The target is N-(5'-phosphoribosyl)anthranilate isomerase from Gammaproteobacteria.

Target sequence: MRSAAVAERACDAGADALGLVFYPHSSRAVSVSQAVEVIHATQALVTTVGLFVDPEVDEVMRVLDSCALDCLQFHGSESAAFCAQFGRPYIKAISMRPQVDVQALLQEHQNARAVLFDAWRPDAPGGTGDTFAWERIPVLHRPWILAGGLTSDNVAAAIHLVAPQAVDVSGGVENAAGDKDPGRLRAFIAAVRQADQRKHEDAAV

Starting antibody Fv, with heavy (HC) and light (LC) chains each numbered sequentially: VH: DVQLQESGPGLVKPSQSLSLTCSVTGYSISGYAQWSWIRQFPGNKLEWMGYIFYGDITSFNPSLKSRFSITRDTSKNQFFLKLNSVTTEDTATYYCTRMVRYNPFRTFWGQGTSVTVSS VL: DIQLTQTTSSLSASLGDRVTISCRASQDISNAVNWYQQKPDGTVKLLIYYSSNLQSGVPSRFTASGSGRDYSLAISNLEQEDIATYFCQQNYLFPFTFGGGTKLEIK

A model of the two together, with the target as the first chain:
């Protein structure tokens, strides 16, 4: 759900950034008018991020002409040159499929503001694919974001296992209708903050 | 101070299962360390086998496939290795370790236990 | 898997000498390298973590450096207690892997 009331609740719960999906084939996609309403409800220190998947240049430009987005996020096969042309910092999402060449993508997108690793989960019984994808993330000395399958129940383990600079959640804080649940959002953010505190305590000992 | 001690049989017959115990003192295994097994083959080659982590999350070296598992008992502060269908190629010294990827200075090794797979 | 190569499998040196042990990775591992000492009795201790940081309790005559694919451990003013096998290890990517080891003997 993308509404001013939902954006206000996310900001009140302590979210640092809000994502707006401009990929029309996504169930989470927003129109330009919905995006403007969400941005107006967003507190000044909360970053707004526009998410695209292999867009046309004109699509991105139309969104930027109408919406005050702070950052762009590209989830497709976009080149570094494509991502950089819009005069905004960008995040490059890397899907952690088994065959992906992570090193090549890190090198190509070395000028991205951050990279986002989206956990790849094959539709396999075992239940360990998300954790396995986390381990395929190398040690990085640049800003990066962990995404994919995170919940209040697993985010602490993720933070302590791979030490991301930030985490991203979507479905893990949604109710059965697909809307962001304020209680799950608060629980997720609290779990992140508690994990950060324990990580500092472990380092000190 | 963290101390780790391996225990288990020193001799196992081929096709049987190898089971080892790591007993930990000085630190709770329910925390956020990667409680790992590493083995050293004759000729000094070291192989990281896998770990068990908070919430019973495990990760295993792909080379071991489905033969290998790690479990833990937090009430006894112990974690366990089980390796099925062993062959003579599994003859090695087995170490349990505490590893923390983001704080490697907290890494500690046990004393090691020698396991021979022989008929 | 990331391979770590220690091209020198054994070294012989005199007390007081300085030796250098090399470790080369099959790819850039961004300083995610640890160095371990394995004594003849099998005891293993961490010496250096994250390419160049000295573990607490390790003598300052142990130093290490490197970047990219090439890393080294140096031991100055060799003492009898330094008789051991030295391993590099990468924790850049799973599975974690080790070098083949360099055995140090004192003449």

All structures and outcomes here come from a prediction model rather than measurement, and real binding may differ.

Trial 1. Does HC F53L + HC R106I raise predicted affinity over the template (the running best, initially the starting design)?

Result: No, predicted affinity falls sharply. In the template, HC Phe53 in CDR-H2 covers the target's helical Ala157, His160 and Leu161, while HC Arg106 in CDR-H3 hydrogen-bonds to the backbone of target Val205. Leucine offers less surface and isoleucine's side chain cannot donate that bond, so either swap could be responsible. The model cannot place the variant reliably, leaving its contacts unknown.

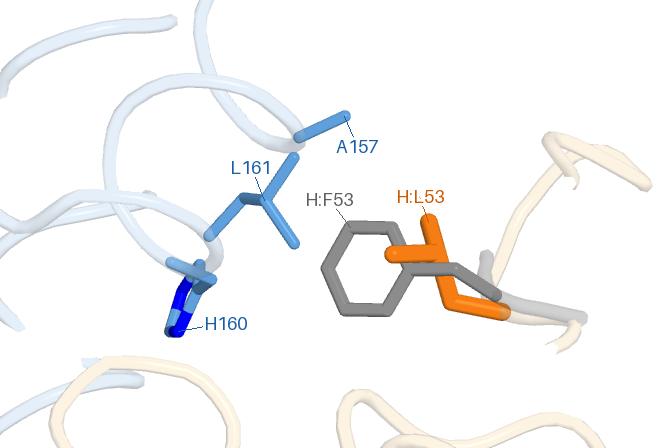
HC F53L laid onto the template's pose near target Ala157, His160 and Leu161, with the old side chain gray, the new one orange and target residues blue. In every panel, a dashed line is a polar contact in that particular model; the text follows the consensus of the predictions, so the two can differ.

Trial 2. Is HC Y102K neutral for predicted binding?

Result: No, it is predicted to be detrimental. HC Tyr102 in CDR-H3 rests against target Ala163. A charged, flexible lysine may suit this small nonpolar neighbor poorly, though no dependable pose confirms it.

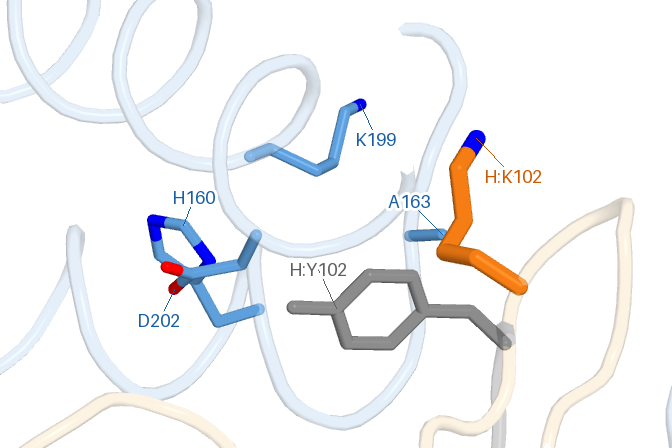
HC Y102K with target His160, Ala163, Lys199 and Asp202.

Trial 3. Should HC N103Y + LC Y92S be considered a downgrade?

Result: Yes, a predicted downgrade. HC Asn103 has no stable contact, but LC Tyr92 in CDR-L3 hydrogen-bonds to target Gln103 and lies along Pro138 and Val139. Serine would give up much of that surface, although added bulk at HC 103 could also hurt. The variant's placement is uncertain.

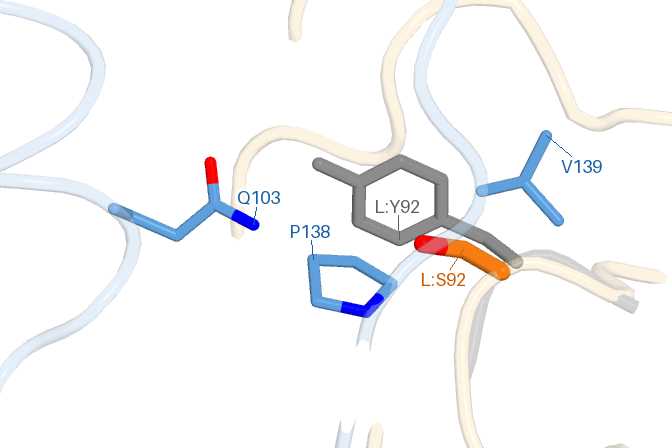
LC Y92S with target Gln103, Pro138 and Val139.

Trial 4. Is HC Y51S + HC S59Y + LC F94L expected to gain affinity?

Result: No, expected affinity drops. All three positions meet target Glu135: HC Tyr51 and HC Ser59 through hydrogen bonds, LC Phe94 through packing. Reshaping them together may leave the glutamate poorly accommodated, but no trustworthy pose emerges.

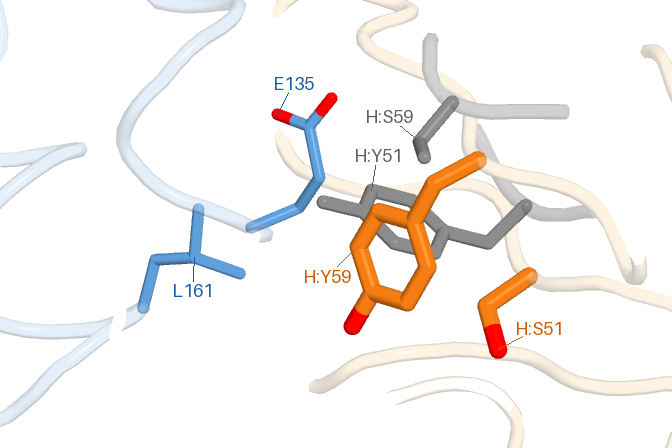
HC S59Y + HC Y51S with target Glu135 and Leu161.

Trial 5. Does HC Q34N + LC Q27R + LC L93R leave predicted binding unchanged?

Result: No, the prediction is worse. HC Gln34 touches target Leu161, LC Gln27 only grazes target Gln103, and LC Leu93 sits against target Arg136 and Pro138. Arginine beside Arg136 could be repelled, and the shorter asparagine may miss Leu161. Without a reliable pose, both remain guesses.

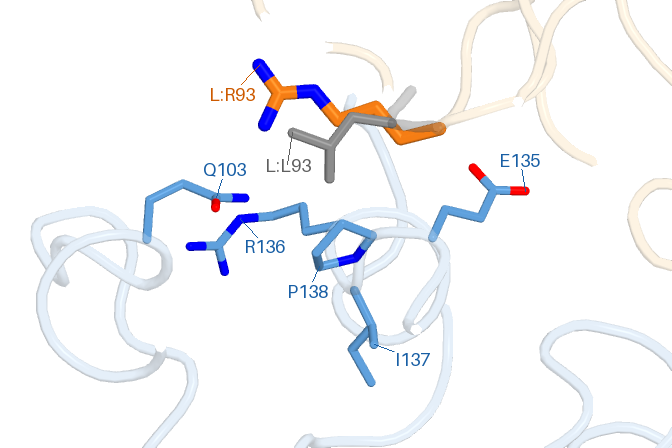
LC L93R with target Gln103, Arg136 and Pro138.

Trial 6. Is HC F53L + LC Y92W + LC F94L a step down from the template?

Result: Yes, a large predicted step down, with no settled pose. Leucines replace the rings that meet target Leu161 and Glu135, and tryptophan removes the hydroxyl available to target Gln103. Both variants containing HC F53L fare very poorly, which casts suspicion on that swap without isolating it.

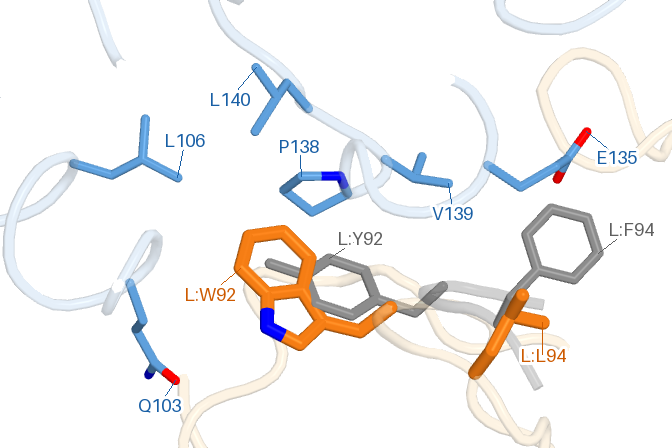
LC Y92W + LC F94L with target Gln103, Glu135, Pro138 and Val139.

Trial 7. Does HC Q34G + HC T58P + LC L93I improve modelled affinity?

Result: No, modelled affinity is far lower. Glycine removes the side chain touching target Leu161, and isoleucine changes the shape presented to target Arg136 and Pro138. HC Thr58 has no lasting contact, but proline could distort CDR-H2. The binding mode is unresolved.

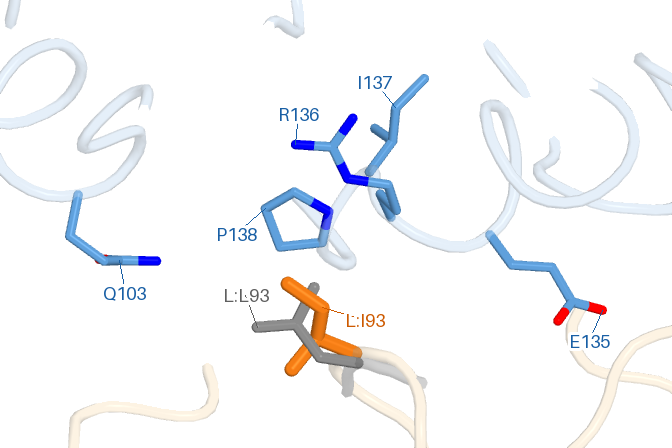
LC L93I with target Arg136, Ile137 and Pro138.

Trial 8. Is HC Y54M + HC I57L + HC Y102N a neutral change?

Result: Yes, about neutral in the prediction. HC Met54 settles against target Ala157, which the tyrosine only brushed, while HC 57 loses its contact with target Thr131. HC Asn102 still meets target Ala163, suggesting that a ring is not essential there. Elsewhere, HC Arg101 reaches target Val139 and LC Ser30 loses its backbone hydrogen bond to target His141. Gains and losses may cancel, and the template stays.

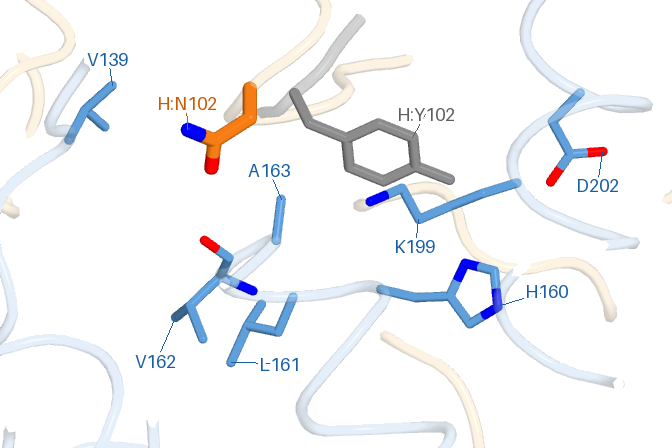
HC Y102N with target His160, Ala163, Lys199 and Asp202.

Trial 9. Does HC Y32S + LC Y50S + LC F94L count as a downgrade?

Result: Yes, predicted binding weakens. HC Tyr32 in CDR-H1 leans on target His160, LC Tyr50 in CDR-L2 both touches and hydrogen-bonds to target His141, and LC Phe94 meets target Glu135. Smaller side chains probably cover these residues less well, although the model finds no convincing placement.

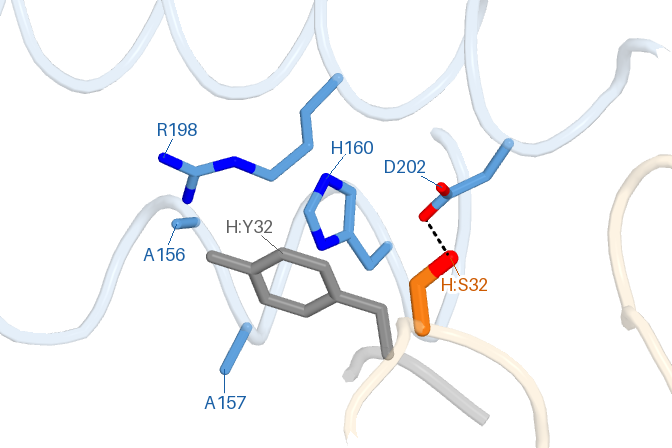
HC Y32S with target Ala156, Ala157 and His160.

Trial 10. Is HC Y32H + HC Y102L a gain in computed affinity?

Result: No, computed affinity drops steeply. Histidine puts a smaller, more polar ring where HC Tyr32 meets target His160, and leucine removes the polar group from the residue beside target Ala163. The pose is too uncertain to show which matters.

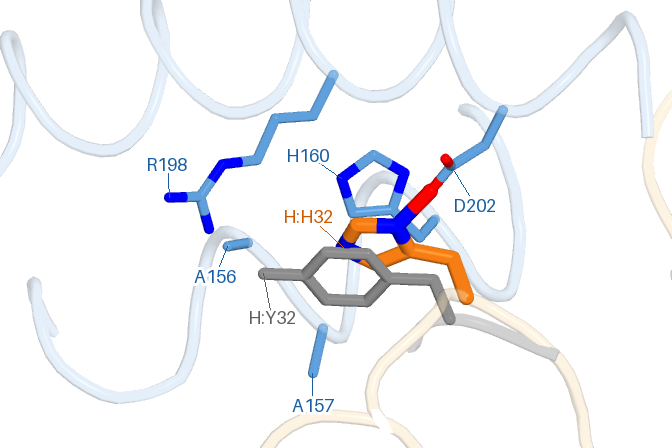
HC Y32H with target Ala157, His160 and Arg198.

Trial 11. Is HC I57L + LC N91I neutral as far as predicted binding goes?

Result: No, it is predicted to be beneficial. HC Leu57 touches target Thr131 as isoleucine did, and LC Ile91, like the asparagine, only skims target Val139. HC Tyr32 gains contact with target Ala157, but these modest changes do not clearly explain the improvement. Both swaps enter the template.

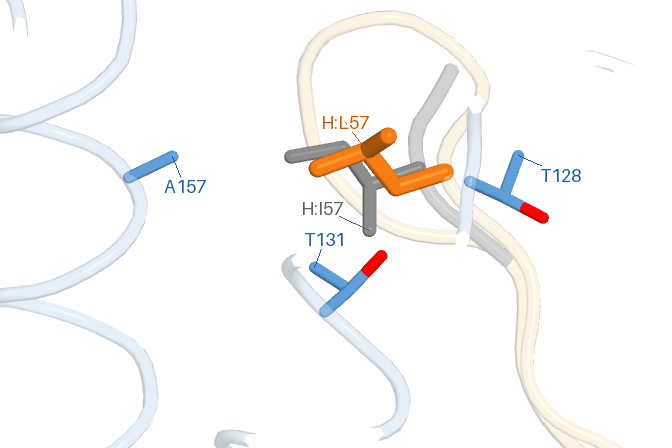
HC I57L with target Thr128, Thr131 and Ala157.

Trial 12. Should HC Q34F + HC N103P + LC S51A be considered a downgrade?

Result: No, a predicted upgrade. HC Phe34 replaces a polar amide with a nonpolar ring against target Leu161, a plausibly better match. HC Pro103 rests on target Ala203, which asparagine hardly reached, and may stiffen CDR-H3. LC 51 makes no regular contact before or after.

The binder also shifts. HC Leu57 reaches target Leu161, and HC Arg101 touches target Val162 and hydrogen-bonds to its backbone. HC Tyr51 and HC Tyr102 leave Leu161, and HC Tyr51 stops packing against target Glu135. No single swap can be credited, and all three join the template.

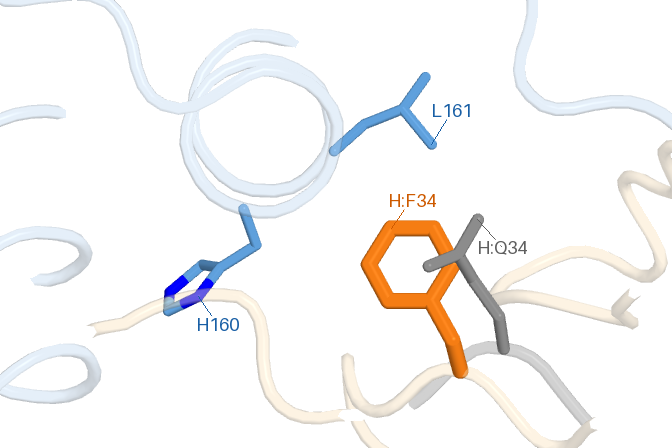
HC Q34F with target His160 and Leu161.

Trial 13. Does HC Y51S + HC S59R + LC Y50K increase predicted affinity?

Result: No, it greatly reduces predicted affinity. The swaps replace both HC hydrogen-bond partners of target Glu135, along with the LC ring against target His141. Arginine might in principle pair with the glutamate, but the model gives no credible pose to support that.

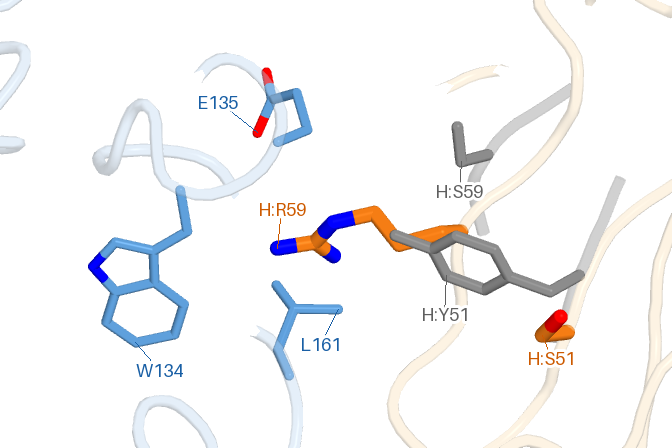
HC S59R + HC Y51S with target Trp134, Glu135 and Leu161.

Trial 14. Is HC Y32I + HC V100Y + HC Y102K neutral in the model?

Result: No, it is predicted to be severely detrimental. HC Tyr32 now spans target Ala156, Ala157, His160 and Arg198. HC Tyr102 hydrogen-bonds to the backbone of target Ile159 and lies against His160, Ala163 and Lys199, where another lysine could be repelled. HC Val100 has no consistent contact, and tyrosine there might crowd the loop. The variant cannot be placed with confidence.

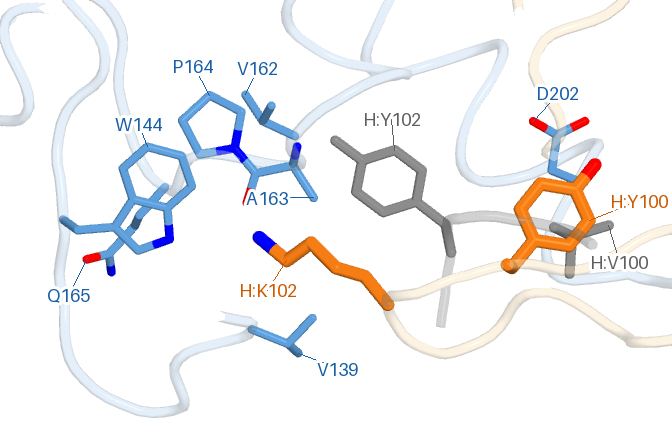
HC Y102K + HC V100Y laid onto the template's pose near target Val162, Ala163 and Asp202.

Trial 15. Is HC S59R a downgrade from the template?

Result: Yes, a predicted downgrade. Serine hydrogen-bonds to target Glu135, whereas arginine merely lies against it despite their opposite charges. HC Pro103 also loses target Ala203, and LC Leu93 loses target Arg136. The position seems to suit a small donor, consistent with the earlier variants carrying tyrosine or arginine here.

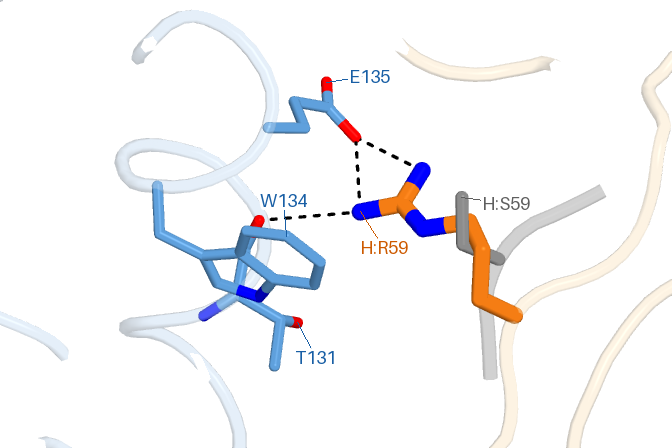
HC S59R with target Thr131, Trp134 and Glu135.

Trial 16. Is HC Y51L a gain-of-affinity swap?

Result: Yes, predicted affinity improves. HC Tyr51's hydrogen bond to target Glu135 disappears, and leucine only brushes target Trp134. However, HC Leu57 now meets Trp134 and HC Ser59 gains packing against Glu135, while LC Tyr50 loses its hydrogen bond to the backbone of target His141. A smaller nonpolar residue may let its neighbors settle closer. Serine here was tried only in combinations, so its own effect is unknown. The swap enters the template.

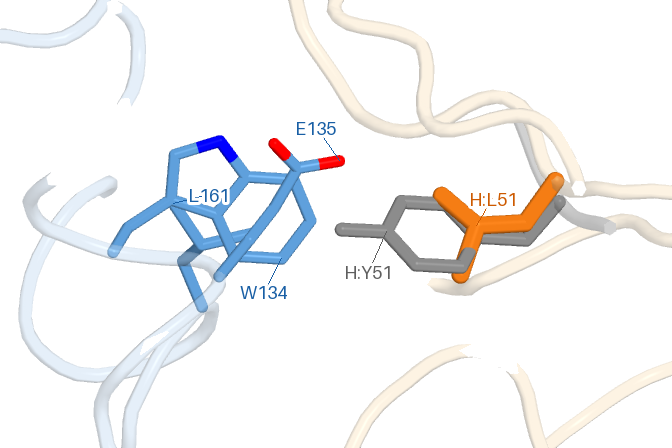
HC Y51L with target Trp134, Glu135 and Leu161.

The best design overall carries HC Q34F + HC Y51L + HC I57L + HC N103P + LC S51A + LC N91I. It is predicted to bind far better than the starting design, with moderate confidence in the modelled interface.

Final sequence: VH: DVQLQESGPGLVKPSQSLSLTCSVTGYSISGYAFWSWIRQFPGNKLEWMGLIFYGDLTSFNPSLKSRFSITRDTSKNQFFLKLNSVTTEDTATYYCTRMVRYPPFRTFWGQGTSVTVSS VL: DIQLTQTTSSLSASLGDRVTISCRASQDISNAVNWYQQKPDGTVKLLIYYASNLQSGVPSRFTASGSGRDYSLAISNLEQEDIATYFCQQIYLFPFTFGGGTKLEIK

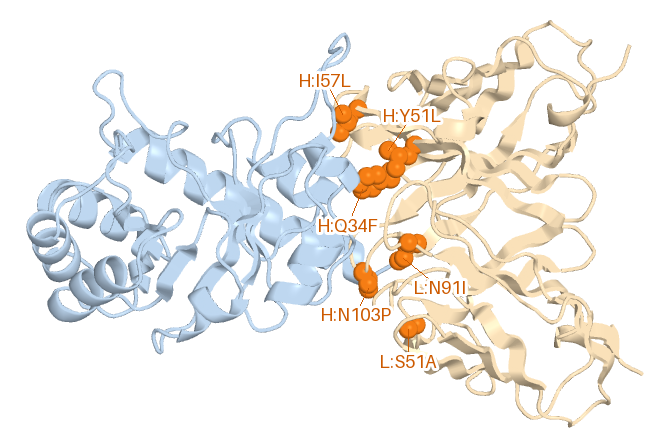
The whole final complex, with the target pale blue, the binder pale orange and side chains that differ from the start as orange spheres.

The predictions favor nonpolar and aromatic cover for the target's Ala156 to Leu161 helical stretch, supplied by HC Tyr32, Phe34, Phe53 and Leu57. At target Trp134 and Glu135, they favor a small hydrogen-bond donor at HC 59, with leucine rather than tyrosine at HC 51 and the LC Phe94 ring retained. In CDR-H3, HC Arg101, Tyr102 and Arg106 hydrogen-bond to the target's backbone, while HC Pro103 meets target Ala203. LC Tyr92, Leu93 and Tyr50 supply rings and nonpolar surface along target Arg136 to His141.

The clearest swaps to avoid are arginine at HC 59 and lysine at HC 102, each predicted to weaken binding on its own. Shrinking HC 34 or replacing the rings at HC 32, HC 53, LC 50, LC 92 or LC 94 also looks unfavorable, though that evidence comes only from combined swaps.